Variants of a minibinder against gluconokinase

The target is gluconokinase from Gammaproteobacteria: MESNTTSENPRIVVMGVSGSGKTHIGQCLARKLSLQFFDADDFHSDDNVHKMSQGIPLTDSDRVQWLADLADLIHRTPGLVLACSALKPEYRNTLRNGNDNLVFIYLKGDFDTIMQRLSQREEHYFRGRQMLVSQFETLVEPTTDEAVEIDIQQSVEDVVNDCLKALKKCHGSRTTVGDEFENPTQAGQPTKSH

The starting binder has 90 residues: MSKKEYVRRVKERVRELMKKYNPEEDLESVLVVVHKKKNGSIVRVFVAFENGEFWQVARMELPPDTTIDEVLEALEEYVKAFRKKLEAAR

Backbone model:
Amino acid sequence: MESNTTSENPRIVVMGVSGSGKTHIGQCLARKLSLQFFDADDFHSDDNVHKMSQGIPLTDSDRVQWLADLADLIHRTPGLVLACSALKPEYRNTLRNGNDNLVFIYLKGDFDTIMQRLSQREEHYFRGRQMLVSQFETLVEPTTDEAVEIDIQQSVEDVVNDCLKALKKCHGSRTTVGDEFENPTQAGQPTKSH
Amino acid sequence: MSKKEYVRRVKERVRELMKKYNPEEDLESVLVVVHKKKNGSIVRVFVAFENGEFWQVARMELPPDTTIDEVLEALEEYVKAFRKKLEAAR
């Protein structure tokens, strides 16, 4: 029987616009920390998936249940890395509701660098550009109090190392060891329609 | 002024100018990106047309004390210049 006063594995959101490397950096980080990785985009309702496949932007109303489901995932999961754009303060606050120990890592890159990264991918080139610009329009950058800001204009390895260094500062006085290991992979991921 | 209201006013002005200088284009949307810097900001303006074309209309580096009215006034020259670029590309 585990005590509620025992230190827990970290709960981490890797945030930023599309093309900032959230999924790749998040997967690498999760592997190095031996944590489960989740991609927030896998948790959208069928209705949201249909809207996005048609190029229709999601409204704040469309995101209410999605963010609530993600907050529940964070709460239920002992230690995780979640890749989520989390572009508005409201979205970040929803994820924090009931999850006071949540750490945000903001993958920050300049507009031109991220746009160039997207243009090197051929799928959905024009819609991808418009969607990315829409994400930059929506983004309200977290403050340094709200999130650890990591510059993506460096190698993936250096970005991951910077994330690890920042997380050590958050847990500098102790580390949880010997907790029951979670089931591997993305067990319990909501059903998606593609 | 909030970022949301700032963006709304810039979009409204761009739609107005696009009707004035590019009346034959079927404008789908206007997107406005504001990037705050230590000393000023960068404002980028994009238009999407119904035919799927997506264009940058303006990129403005603004000193920190630039007023919204100065931005709205400056947009006219950017939309005029954009018309010329559009004609040349077609």

Nothing here is measured in a lab; the structures and the effect of every mutation are computer predictions.

Is the binder's V7A variant predicted to bind more poorly than the starting design? Yes, far more poorly. V7, in the binder's first helix, only grazes target E137, which hardly explains so large a loss. Alanine may leave a gap that unsettles the helix. The starting design remains the reference, meaning the best design so far, on which each variant is built.

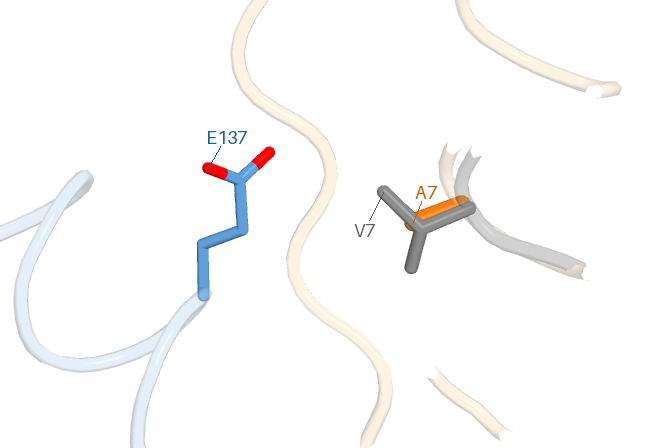
V7A is overlaid on the reference pose near target E137, with the old side chain gray, the new one orange and the target residue blue. In every panel, a dashed line is a polar contact in that particular model; the discussion ignores those that don't recur across predictions.

How would you judge the S29E variant: does binding drop? No, predicted binding climbs steeply. On the binder's first strand, S29 makes only slight contact with target Q130, whereas E29 forms a hydrogen bond with it. The longer side chain probably reaches a partner that serine cannot engage well. This variant becomes the reference.

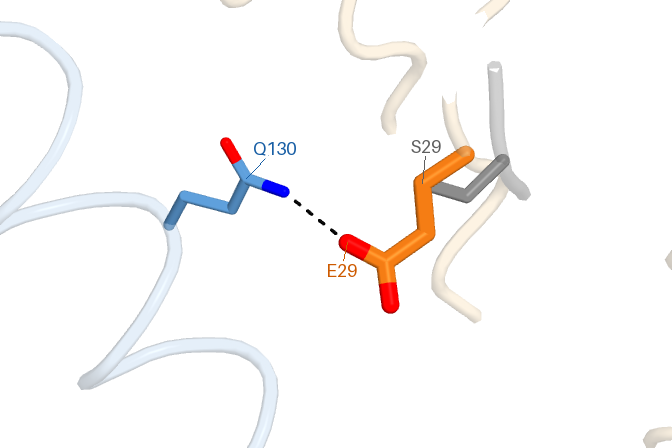
S29E is shown with target Q130.

Is it true, as my colleague thinks, that R44L binds more poorly than the reference? Yes, the prediction agrees, by a wide margin. R44, on the binder's second strand, lies against target F111 and forms a salt bridge with target D112. The variant has no reliably placed complex. Leucine might suit the aromatic ring, but it cannot pair with the aspartate, a likely cost. R44 stays.

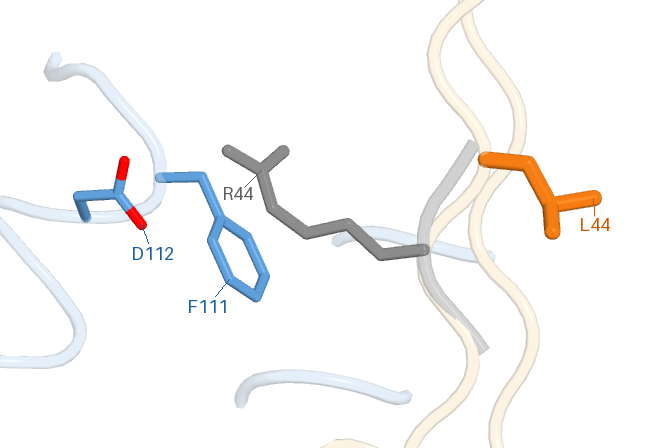
R44L is overlaid on the reference pose beside target F111 and D112.

Could you estimate whether E29A with L31Q strengthens, weakens or preserves binding? The pair greatly weakens it, by this prediction. In the reference, binder E29 hydrogen-bonds to target Q130, and L31, on the same strand, rests against V133 and S134 of a target helix. Alanine cannot make that bond, and glutamine brings a polar amide to a largely nonpolar contact. The variant's placement is uncertain, and neither mutation can be blamed alone. Both are dropped.

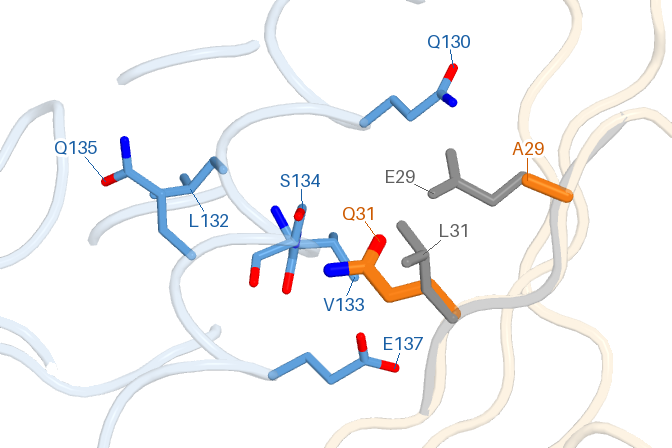
E29A and L31Q are overlaid on the reference pose near target residues including Q130, V133 and S134.

Is the variant with K11N and F54N a poorer binder than the reference? Yes, it is predicted to be much poorer. K11, in the binder's first helix, forms a salt bridge with target E137, while F54, on its third strand, covers target F126, R129, Q130 and V133. Asparagine offers neither the charge nor the broad ring, and no dependable bound arrangement emerges. Either loss could be responsible, and neither mutation is kept.

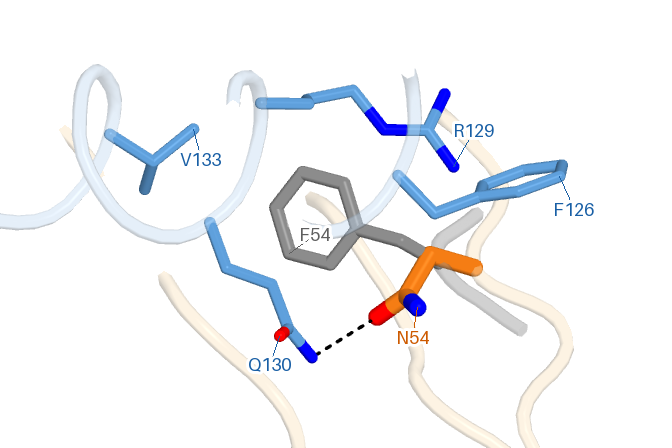
F54N is shown with target F126, R129, Q130 and V133.

What is your judgment of L31V: does binding drop? Yes, predicted binding drops sharply. The variant cannot be positioned with confidence, but valine is shorter than leucine and may fail to reach target V133 and S134 from the binder's first strand. Being hydrophobic is apparently not enough here, and L31 is retained.

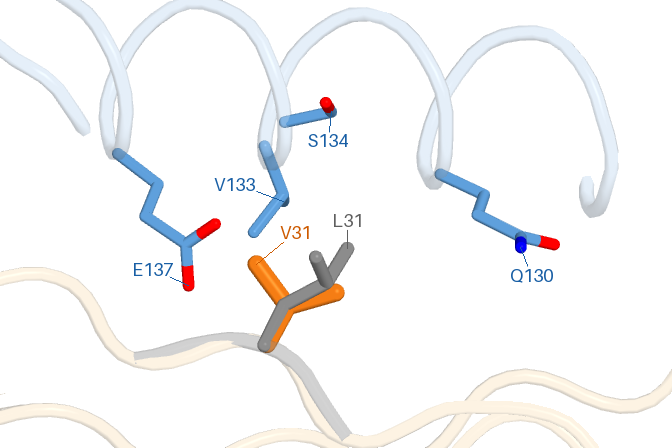
L31V is overlaid on the reference pose beside target Q130, V133, S134 and E137.

My colleague thinks F54Y binds more poorly than the reference; do you agree? Yes, it is expected to bind far more poorly. Tyrosine adds only a hydroxyl to the binder ring that meets target F126, R129, Q130 and V133, yet the bound position becomes doubtful. The site may lack room for that group, or a hydrogen-bond partner to offset its burial. F54 stays.

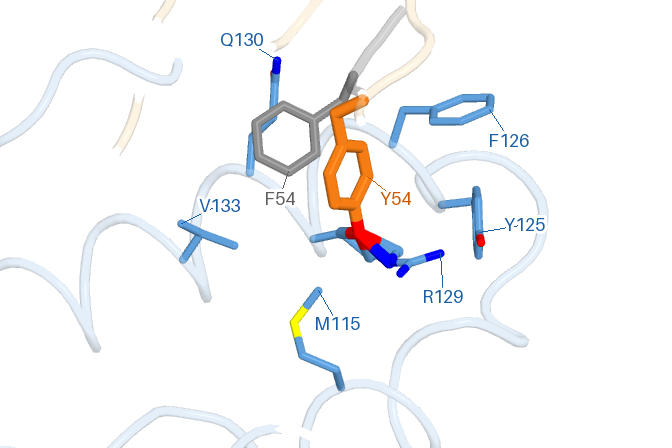
F54Y is shown with target M115, Y125, F126, R129, Q130 and V133.

By your best estimate, does F54I strengthen, weaken or preserve binding? It severely weakens predicted binding. Isoleucine keeps binder position 54 nonpolar, but its short, branched shape probably cannot cover the target patch from F126 to V133 as a flat ring does. There is no trustworthy complex in which to check this. The reference is unchanged.

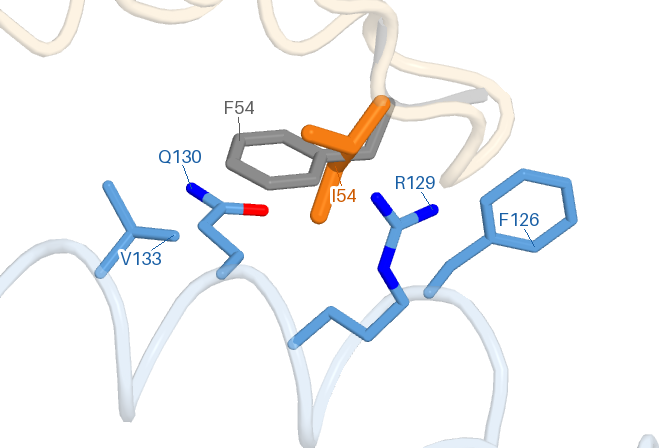
F54I is overlaid on the reference pose beside target F126, R129, Q130 and V133.

Is the variant with K3R and H35E a poorer binder than the reference? No, it is predicted to be a better one. In the binder's first helix, K3 hydrogen-bonds to the backbone of target E137 and L139. R3 keeps those bonds and adds the backbone of F136, as suits arginine's broad array of donors. On the binder's first strand, H35 has no consistent partner, whereas E35 lies against target D110 and F111 and hydrogen-bonds to the F111 backbone.

There are possible costs: E35 sits near the like charge of D110, and binder V33 loses contact with target E137. The new bonds plausibly outweigh these, though the gain cannot be assigned to either mutation alone. Both enter the reference.

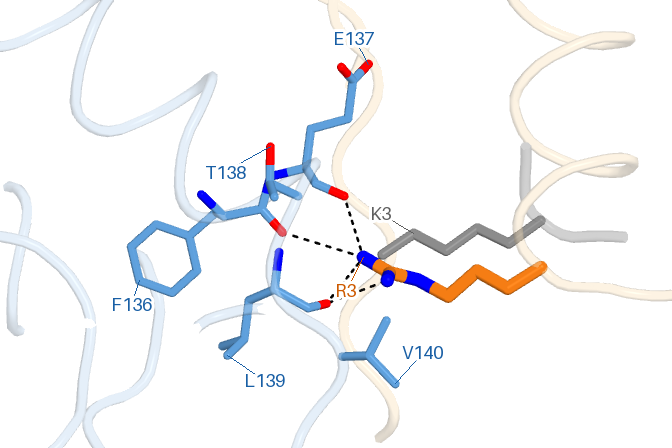
K3R is shown with target F136, E137, T138, L139 and V140.

How do you judge F46V: does binding drop? Yes, computed binding drops a long way. F46, on the binder's second strand, touches both F111 and V133 of the target. Valine is probably too small to bridge these hydrophobic side chains, and the variant has no convincing placement. F46 is kept.

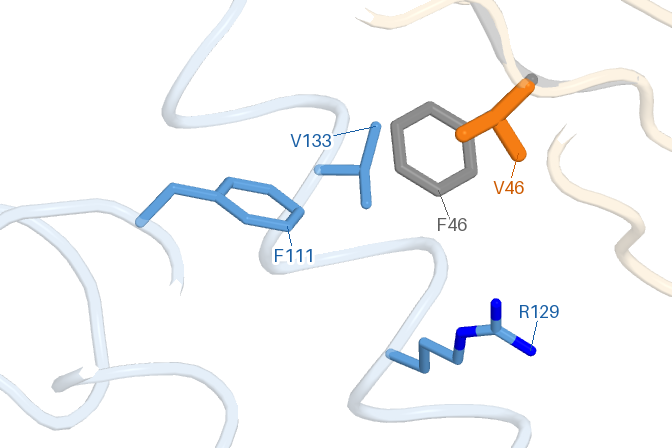
F46V is overlaid on the reference pose beside target F111, R129 and V133.

Is my colleague justified in thinking that V30H binds more poorly than the reference? Yes, predicted binding is weaker. At this position on the binder's first strand, valine and histidine alike only brush target E137, so the contacts do not explain the result. Valine's preference for strands may matter. V30 stays.

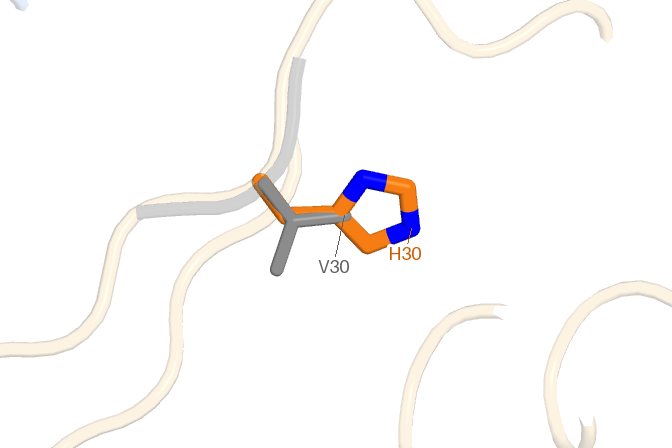
V30H is shown with no target residue close enough to be drawn.

Would you estimate that F54W strengthens, weakens or preserves binding? It weakens it greatly, by this prediction. In the current reference, binder F54 contacts target R129, Q130 and V133 and has a backbone hydrogen bond to R129. W54 also reaches M115, Y125 and F126, and trades that bond for one to the F126 backbone. Elsewhere, binder R59 gains a salt bridge with target D112, and binder E35 no longer sits close to the charge of target D110.

These mostly favorable-looking changes do not explain the loss. The larger ring may shift the binder into a poorer overall fit, so more contacts need not mean better predicted binding. The mutation is not kept.

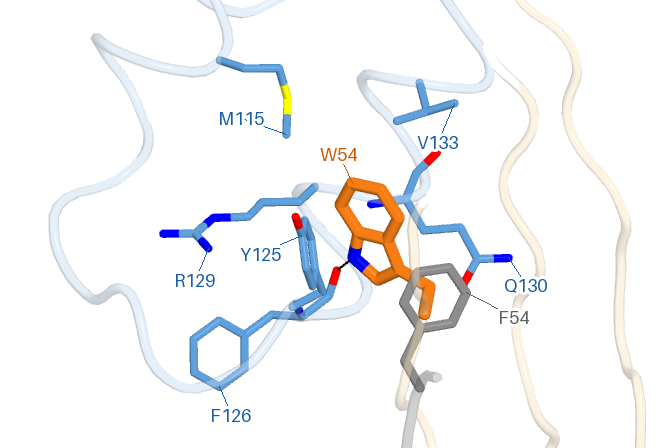
F54W is shown with target M115, Y125, F126, R129, Q130 and V133.

Is the V7I variant a poorer binder than the reference? No, it is modelled as a better binder. In this reference, binder V7 rests against target E137, and I7 does the same. With no new partner, the extra carbon may simply fill the space beside the first helix more snugly, which would also fit the loss with alanine. I7 joins the reference.

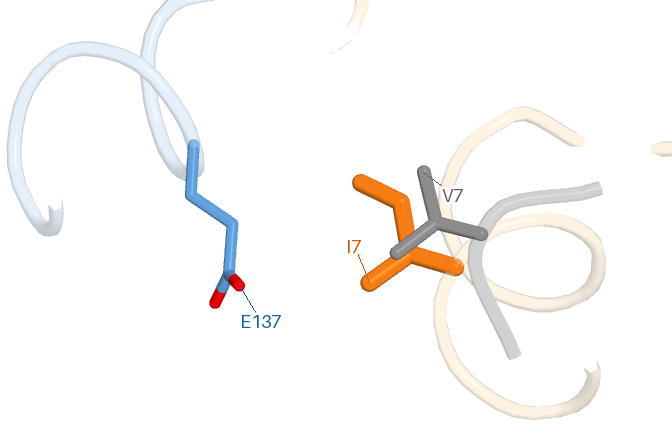
V7I is shown with target E137.

What is your verdict on F54S: does binding drop? Yes, expected binding falls steeply. Binder F54 here lies across target F126, R129, Q130 and V133, with its backbone hydrogen bond to R129. Small, polar serine would leave most of that surface uncovered, and the variant's position is unresolved. The reference stands.

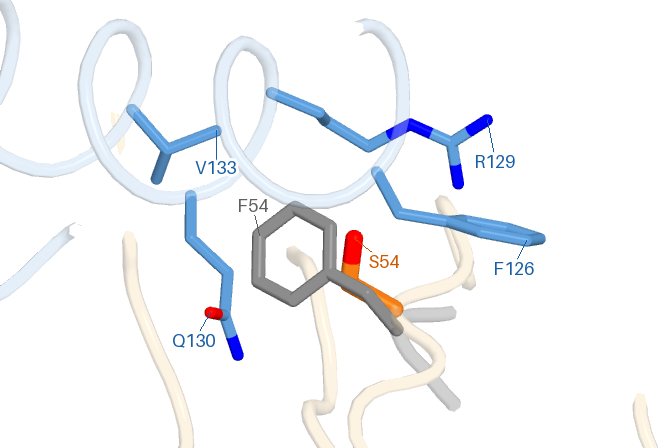
F54S is shown with target F126, R129, Q130 and V133.

My colleague expects L31Q with F54E to bind more poorly than the reference; what is your opinion? The prediction agrees, and the loss is large. Binder L31 and F54 both touch target V133, so the mutations put an amide and a charge beside a nonpolar side chain, where burying them is probably costly. No credible complex results, and their separate shares are unknown. Neither is carried forward.

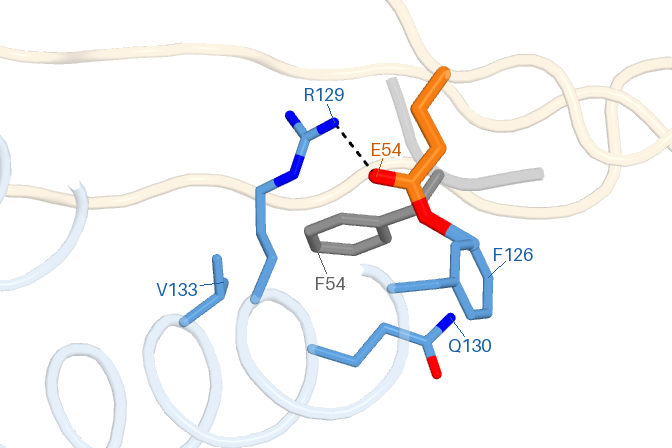
F54E is shown with target F126, R129, Q130 and V133.

The best design overall carries K3R, V7I, S29E and H35E, and is predicted to bind far better than the start, with a confidently modelled interface.

Its sequence is: MSRKEYIRRVKERVRELMKKYNPEEDLEEVLVVVEKKKNGSIVRVFVAFENGEFWQVARMELPPDTTIDEVLEALEEYVKAFRKKLEAAR

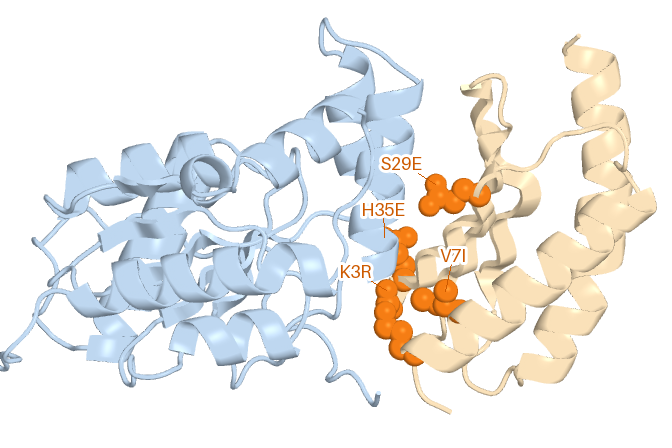
The whole final complex is shown with the target pale blue, the binder pale orange and the side chains that differ from the start as orange spheres.

What does this target want from a binder? The predictions favor a closely fitted hydrophobic center: binder L31, F46 and F54 around target V133, with binder V33 against target F111 and F136. Position 54 appears especially selective, since tyrosine, tryptophan, isoleucine and serine each fare far worse than phenylalanine.

Around that center, they favor long polar side chains that reach specific partners: binder E29 to target Q130, and binder R44 to target D112. Binder R3 and E35, tested only together, bond to the target backbone. Target E137 is held by the binder's I7, the backbone of V32 and a salt bridge from K11, though the value of those last two contacts is not isolated.

The predictions argue against smaller side chains at binder positions 7, 31 and 46, leucine in place of R44, histidine at 30, and polar groups or a larger ring in the hydrophobic center.